Nanobody variants against a Streptomyces DUF317 domain-containing protein

The target was a DUF317 domain-containing protein from Streptomyces: MPAAEEIDGDVYVSPVYLAGSTYIGDPALRPLLDAGFTLVNDDLANAYLASPDQKIHAGWLPEGEDDCLWRITGHEQPFTPPRWLATFDHYTPVEVVAAFTTTLAEDQTHGSNASVHGRLGASKTEPLRPLAEAGWRVDHGPYLSVSQPPDRLALVTRVNGRLDHHQEISDQRSKWTVSGGASGYSSEWLGTFTTNTPTHLITATMNRLADPTPVARYKDHLPERNRGAARITPVKPPAPPRWTSSARRSPAPARPWPGR

The starting binder, a nanobody, was: QVQLQESGGGLVQAGGSLRLSCAASGYAFIFLAAGWYRQAPGKEREFVAAITVNGTTNYADSVKGRFTISRDNAKNTVYLQMNSLKPEDTAVYYCAAAAVVRGQAIYYWGQGTQVTVSS

Backbone model:
């Protein structure tokens, strides 16, 4: 297996929920592969991963039948229907997915059932805590809890009532939704989690959403509507010209490569 | 569409050995993993062993060191070698597999084969 690839780019973009998709899977797949997941590809190059104990399945599905690029499931027993499901669509920044899969891989490395059943003592609303701590507004209604950052370009929701498990596993209803970006009438990207998705995996995802650490992108590939709201800085600024400022009569000539 | 057929069950004395086989047939599919469950009378079905497509194995604590799972990818067959059998190993043994069909894992089960270990 090749080493995990870094995302190339000419700019750093923050926050991550405005960075857009890179359409690559490696940053989210590598932690699972390093934790011993097996990999199988179909003839359309979709990737299917399974944990050594067969209780975790992860799909990276660029050519799948539905709109989910990522479909990740946890199972109480091998070869049985899922206990939980997490999805992320084609437009989700891979770093958001990688927060989920890296934490999942850590559980697998330690041999615990936490990746299936969650950690003892976890609060059901714990994933909202890192958002609140980062200054996101959190509103608790009787049926829905909602959180948004100050720019309002991301949204996290939690349905507070009980949901039907079969509807959740068939992707008809979701306990949690997470979304971001600006896209006219709706968010650019969407991720979902079911009721039984371990809250520490959801919390890791929320920590990444609230983390201002920038990610590399090519500026021309950024969603246009996000550029006005995102903080964008050059990855490697061009070298300054080698002349005195008092003789600055012309800019540097064309460089040997395309420049910035 | 995929069918799993177990064989190799039977009656054996305590301390003896049996080898179970599970042959997979059907339309083209991609297996992620295969394994065995067992169910004794009056008890819930329990996990026994699993093997991934690349040969990684996992066993229930009650069978570690006595049972060995293996597979022959060319024959689409999974084996369970059961040594040092005990009366508490008496159960119907079921083959199970996870296969991918159109981006989703589908789970298949065989009909079971009886293993009876006499004291």
């Amino acid at each position: 297996m090749p080493a995990a690839e870094e995302i190339d780019g000419d700019v750093y973009v923050s926050p991550v929920y405005l960075a857009g998709s890179t359409y690559i899977g490696d940053p989210a797949l590598r932690p699972l592969l390093d934790a011993g997941f097996t990999l199988v590809n179909d003839d359309l190059a979709n990737a299917y991963l399974a944990s050594p104990d067969q209780k975790i399945h992860a799909g990276w599905l660029p050519e799948g039948e539905d709109d989910c690029l990522w479909r990740i499931t946890g199972h109480e027993q091998p070869f049985t229907p899922p206990r939980w499901l997490a999805t992320f669509d084609h437009y989700t920044p891979v770093e958001v997915v990688a927060a989920f899969t890296t934490t999942l891989a850590e559980d697998q490395t330690h041999g615990s059932n936490a990746s299936v059943h969650g950690r003892l003592g976890a609060s059901k609303t714990e994933p909202l805590r890192p958002l609140a701590e980062a200054g996101w507004r959190v509103d608790h209604g009787p049926y829905l809890s909602v959180s948004q950052p100050p720019d309002r370009l991301a949204l996290v929701t939690r349905v507070n009532g009980r949901l039907d498990h079969h509807q959740e596993i068939s992707d008809q209803r979701s306990k949690w939704t997470v979304s971001g970006g600006a896209s006219g009438y709706s968010s650019e990207w969407l991720g979902t989690f079911t009721t039984n998705t371990p809250t520490h995996l959801i919390t890791a995802t929320m920590n990444r959403l609230a983390d201002p650490t920038p990610v590399a992108r090519y500026k021309d590939h950024l969603p246009e509507r996000n550029r006005g709201a995102a903080r964008i800085t050059p990855v490697k600024p061009p070298a300054p010209p080698r002349w005195t400022s008092s003789a600055r009569r012309s800019p540097a000539p064309a460089r040997p490569w395309p420049g910035r | 569409q995929v069918q799993l057929q177990e064989s190799g069950g039977g009656l054996v004395q305590a301390g003896g050995s049996l080898r179970l086989s599970c042959a997979a047939s059907g339309y083209a599919f991609i297996f992620l993993a295969a394994g065995w469950y067992r169910q004794a009378p009056g008890k819930e079905r329990e996990f026994v062993a699993a093997i991934t497509v690349n040969g990684t194995t996992n066993y229930a604590d009650s069978v570690k060191g006595r049972f060995t799972i293996s597979r022959d990818n060319a024959k689409n067959t999974v084996y369970l070698q059961m040594n040092s059998l005990k009366p508490e190993d008496t159960a119907v043994y079921y083959c199970a597999a996870a296969a991918v069909v159109r981006g989703q894992a589908i789970y298949y089960w065989g009909q079971g084969t009886q293993v009876t270990v006499s004291s």

All structures and binding outcomes described here were computed rather than measured.

Introduced into the starting binder, V53I/A98T (numbered sequentially along the chain) produced a predicted loss in binding. The binder's Val53, in CDR2, had rested against target Val40, and its Ala98, in CDR3, against target Phe79. Both edits added bulk and may have crowded these contacts, but the candidate could not be placed reliably on the target, and neither edit could be blamed alone. The starting binder remained the template, the best design so far.

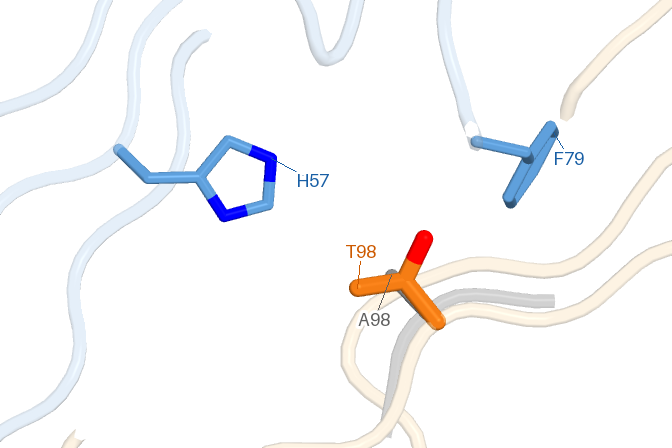
A98T near target His57 and Phe79, with the old side chain gray, the new one orange and target residues blue. Here and below, any dashes link polar atoms that lie close in one sampled model; only those that persist from model to model count as bonds in the text.

The A105I edit greatly enhanced predicted affinity. In CDR3, Ala105 had only grazed target His57, whereas isoleucine packed against both His57 and Tyr48, probably supplying the nonpolar surface needed to cover these rings. The binder's Leu32 also gained contact with target Ala50, and its Tyr107 packed against and hydrogen-bonded to target His57, although a salt bridge from binder Arg102 to target Glu65 was lost. This candidate became the template.

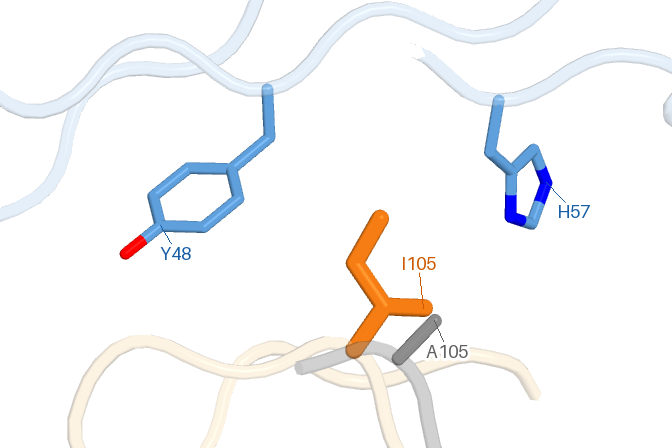
A105I with target Tyr48 and His57.

For the G35W candidate, the computed result was a large loss in binding relative to the template. Gly35 of CDR1 lay just within reach of target Phe79. No dependable bound structure emerged with tryptophan, suggesting that its large ring had no room there. The edit was dropped.

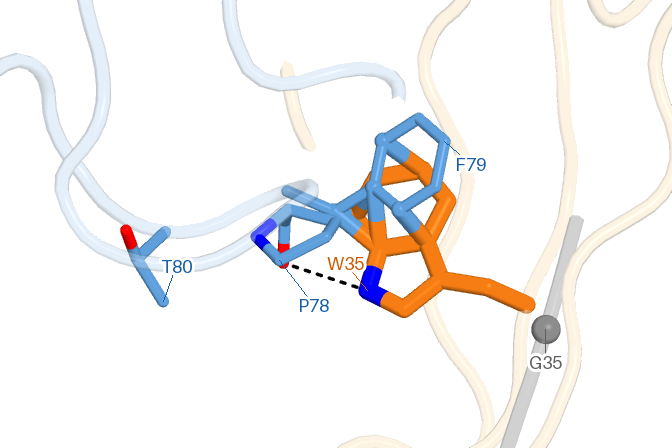
G35W with target Pro78, Phe79 and Thr80.

For the binder carrying A34M, predicted association was favored over the template. This CDR1 position only brushed target Phe79 before and after, so direct contact did not explain the gain. Elsewhere, binder Phe29 replaced Ile30 against target Asp42, and binder Asn58 gained a hydrogen bond to the backbone of target Asp53. Methionine may have adjusted the loops by packing within the nanobody. The edit was carried forward.

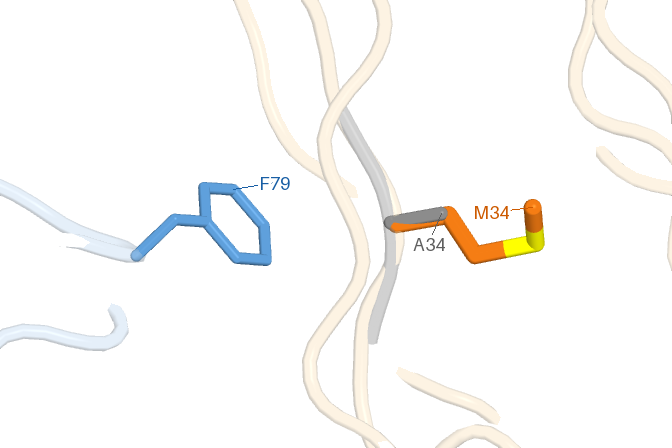
A34M with target Phe79.

Introduced into the template, I51T/T52M produced a large loss in modelled binding. In CDR2, position 51 lost its faint contact with target Gln54. Methionine at 52 kept threonine's packing against target Thr38 and Gln54 and reached target Ala50, but gave up the hydrogen bond to Thr38. Binder Asn58 also lost its hydrogen bond, while Arg102 regained its salt bridge. Either lost polar pairing or disturbed internal packing at 51 could have been responsible, and neither edit was kept.

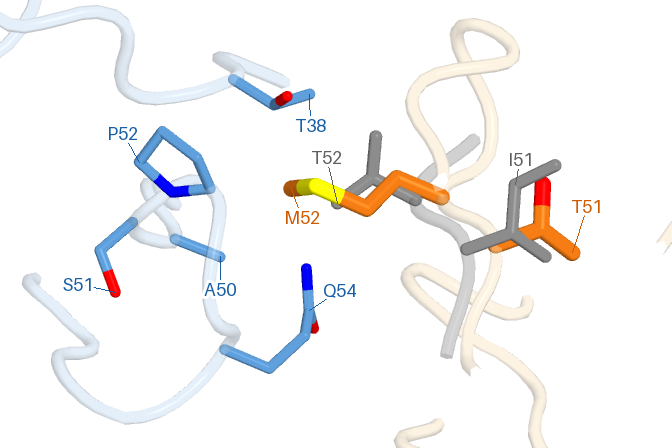
I51T/T52M with target Thr38, Ala50 and Gln54.

The L32F/N58S edits sharply reduced predicted affinity. In CDR1, phenylalanine retained leucine's contacts with target Val40 and Ala50 and added Thr38 and His57. In CDR2, the shorter serine lost asparagine's hydrogen bond and packing with target Asp53. Hydrogen bonds from binder Thr52 to target Thr38 and from binder Tyr107 to target His75 vanished too. The wider packing apparently did not offset these disruptions, and the template stood.

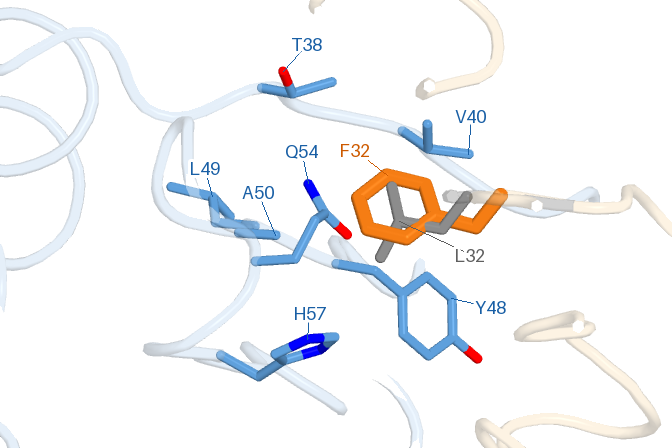
L32F with target Thr38, Val40, Ala50 and His57.

When binding was computed for the N58H candidate, the result was a loss relative to the template. Histidine still lay against target Asp53 but made no hydrogen bond to its backbone, and binder Thr52 lost its packing with target Gln54. Asparagine's compact amide seemed to fit this loop better than a ring, and it was retained.

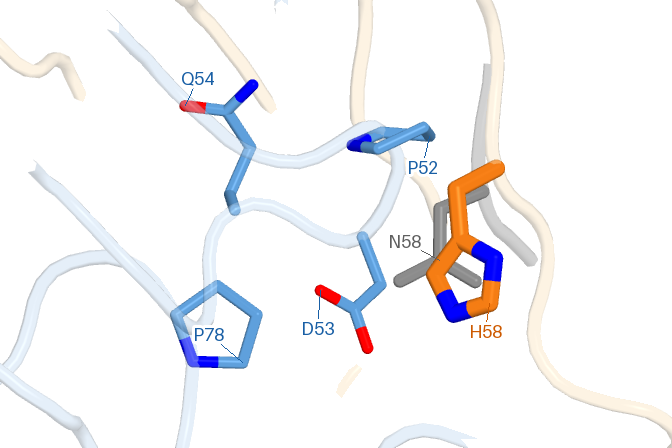
N58H with target Pro52, Asp53, Gln54 and Pro78.

For the binder carrying Q104D, predicted association was on par with the template. Both side chains at this CDR3 position merely skimmed target Tyr48, which may be why the new charge was tolerated. Binder Trp109 lost a hydrogen bond to the backbone of target Phe79 at no evident cost. The template was unchanged.

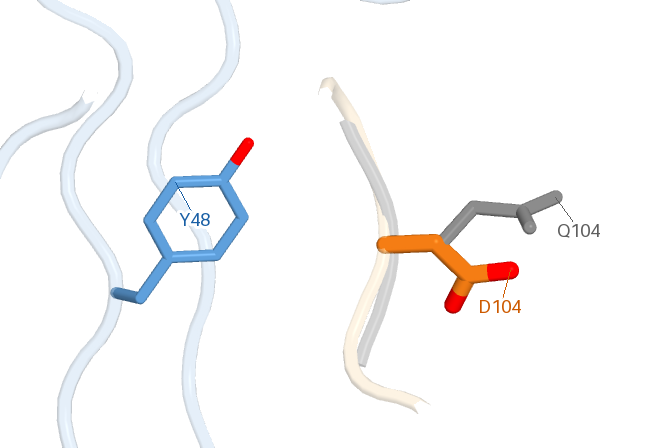
Q104D with target Tyr48.

Placed in the template, R102L produced a predicted loss in binding. Arg102 of CDR3 had only marginal contact with target Tyr48 and Glu65, and leucine only with Glu65. Binder Ile30 also displaced Phe29 at target Asp42. These contacts explained little, though arginine may have offered a longer-range attraction to the acidic target loop holding Glu63 and Glu65. Arginine stayed.

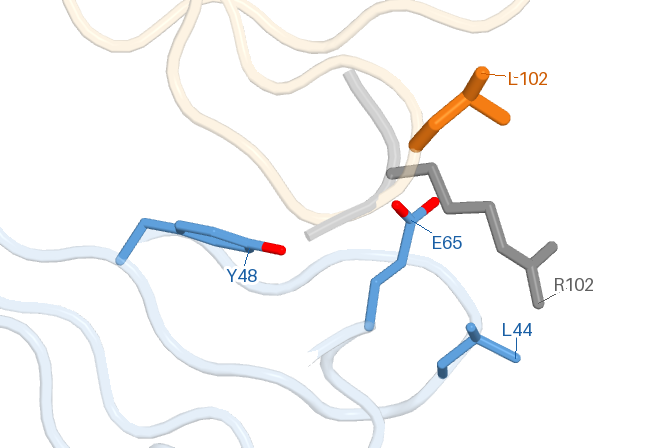
R102L with target Leu44, Tyr48 and Glu65.

The A98Q/V100P edits greatly reduced expected affinity. These CDR3 positions had packed against target Phe79 and Tyr48, respectively, and the candidate had no trustworthy bound arrangement. Glutamine may have been too large, consistent with the earlier candidate containing A98T, or proline may have distorted the loop. The effects could not be separated, and both edits were discarded.

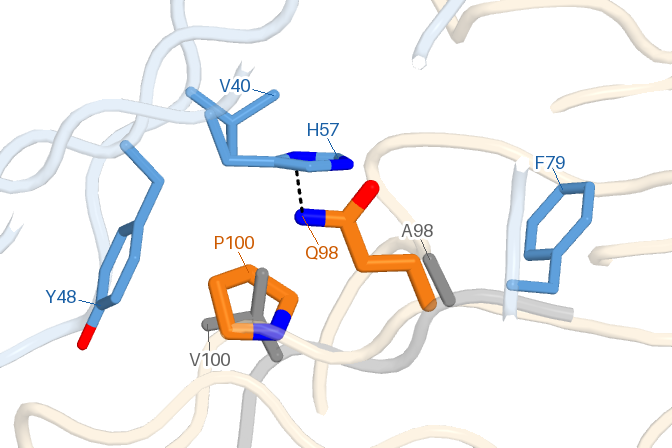
A98Q/V100P with target Val40, Tyr48, His57 and Phe79.

For the G103Y/Y107N candidate, the computed result was a gain in binding over the template. In CDR3, Gly103 had made a backbone hydrogen bond with target Tyr48, while tyrosine instead spread across target Leu44, Gly64 and Glu65. At binder position 107, asparagine gave up tyrosine's contacts with target His57 and His75, stayed against Phe79 and hydrogen-bonded to the backbone of Phe79 and Thr80. A short amide suits exposed backbone, and a ring offers broad packing, so either edit could have helped. Both entered the template.

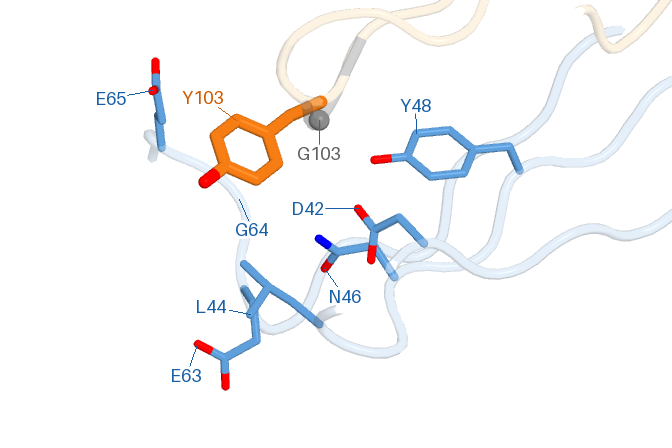
G103Y with target Leu44, Tyr48, Gly64 and Glu65.

With A50S in the binder, modelled association matched the template. This CDR2 position kept its contact with target Phe79, while binder Ala33 took over its packing against target Gln54. Serine was presumably small enough to fit. Binder Asn58 lost its hydrogen bond here too, suggesting that this bond alone was not decisive. The edit was not adopted.

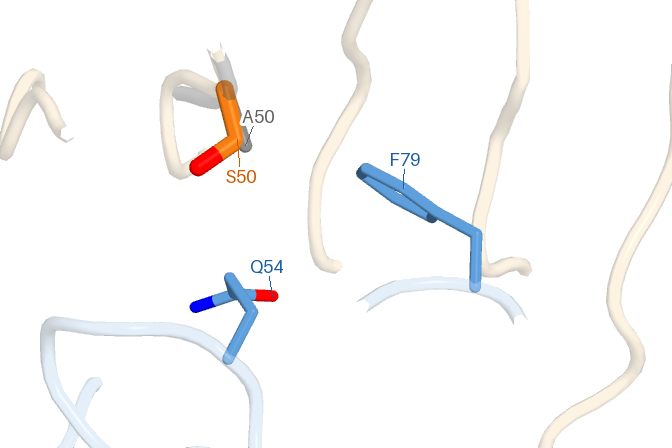
Binder A50S with target Gln54 and Phe79.

Introduced into the template, N54D produced no net change in predicted binding. Aspartate at this CDR2 position preserved both the packing and the hydrogen bond with target Thr38, probably because it resembles asparagine in shape and can also accept a bond from a hydroxyl. The template kept asparagine.

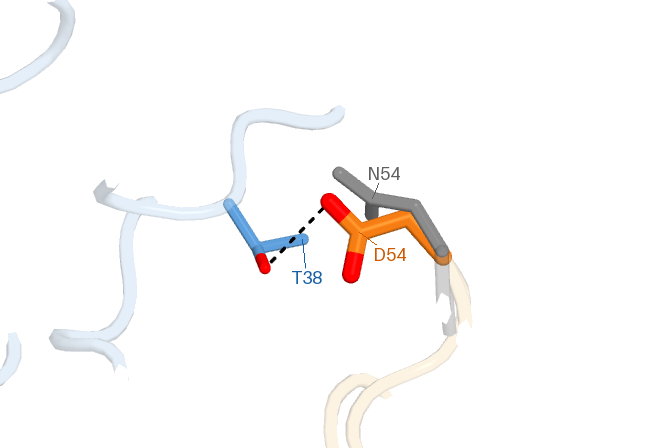
N54D with target Thr38.

The I105N/N107W edits strongly reduced computed affinity. Asparagine at 105 exchanged isoleucine's packing against target Tyr48 and His57 for a hydrogen bond to His57. Tryptophan at 107 touched target His75 and the stretch from Phe79 to Pro82, but forfeited the bonds to the target backbone. Binder Leu32 shifted from target Ala50 to Tyr48, and binder Asn58 lost its hydrogen bond. The outcome fitted the value of isoleucine seen with A105I, although tryptophan may have contributed. Neither edit was kept.

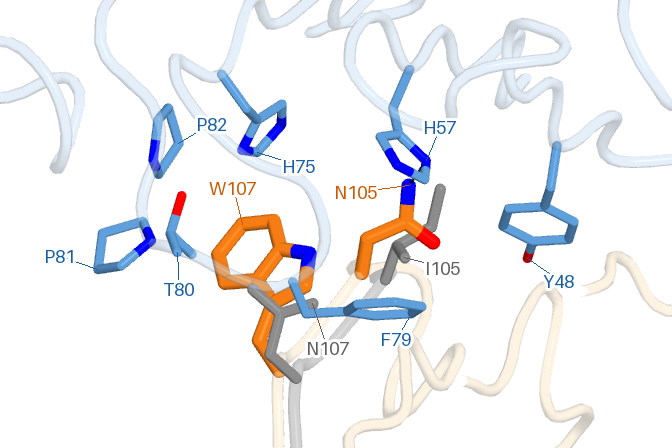
I105N/N107W with target Tyr48, His57, His75 and Phe79 through Pro82.

Binding was modelled for the G35Y/T57L candidate, and the result was a large loss relative to the template. The binder's Gly35 and Thr57 had only light contact with target Phe79 and Pro52, respectively, and no reliable complex was obtained after the edits. As with G35W, a ring at 35 probably caused crowding, though a cost from the CDR2 leucine could not be excluded. The template stood.

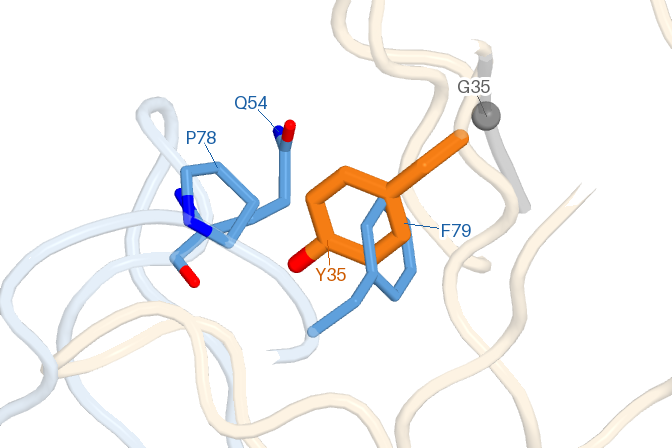
G35Y, laid onto the earlier design's pose, with target Gln54, Pro78 and Phe79.

For the binder carrying Y103A, expected association was level with the template. Alanine lost the ring's packing against target Leu44, Gly64 and Glu65, leaving only glancing contacts. That packing therefore seemed dispensable, hinting that the earlier paired gain came from Y107N or simply from replacing a flexible glycine. Tyrosine remained in the template.

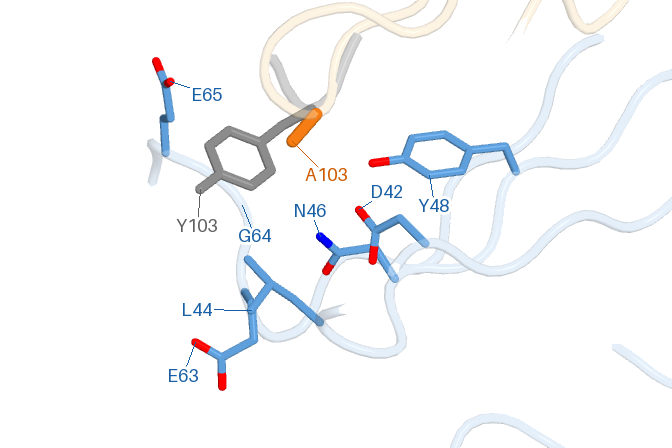
Y103A with target Leu44, Asn46, Tyr48, Gly64 and Glu65.

Added to the template, A96Y produced a large predicted loss in binding. Ala96, at the base of CDR3, had sat against target Phe79, and with tyrosine the binder could not be positioned with confidence. The ring probably took up space that Phe79 needed, and the edit was rejected.

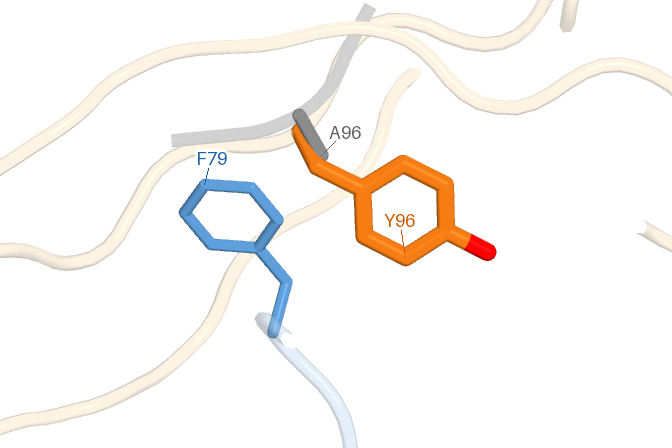
A96Y with target Phe79.

The best design overall carried A34M/G103Y/A105I/Y107N, had a confidently modelled interface and was predicted to bind far better than the starting binder. Its sequence was: QVQLQESGGGLVQAGGSLRLSCAASGYAFIFLAMGWYRQAPGKEREFVAAITVNGTTNYADSVKGRFTISRDNAKNTVYLQMNSLKPEDTAVYYCAAAAVVRYQIINYWGQGTQVTVSS

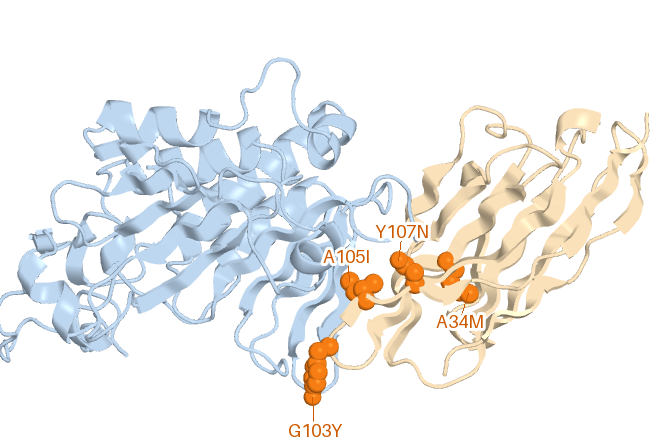
The final complex, with the target pale blue, the binder pale orange and side chains that differ from the start as orange spheres.

The predictions favored a binder that left room for target Phe79, surrounding it with the small Ala33, Ala50, Ala96 and Ala98 and with Trp109, while framework Tyr37 and Phe47 met target Pro78. They favored nonpolar cover for the target's strands, above all binder Ile105 against Tyr48 and His57, accompanied by binder Leu32 and Val100. Methionine at binder position 34 appeared to help indirectly, and arginine was preferred to leucine at 102.

Compact polar side chains were favored where the target offered hydrogen bonds: threonine at binder position 52 and asparagine or aspartate at 54 for target Thr38, and asparagine at 58 and 107 for the target backbone at Asp53 and at Phe79 and Thr80. Several of these preferences rested on paired edits. Binder positions 103 and 104 tolerated the alternatives tried. The predictions argued against aromatic rings at binder positions 35 and 96, more tentatively against added bulk at 98, and against trading well-placed hydrogen bonds for larger side chains that merely touched more of the target.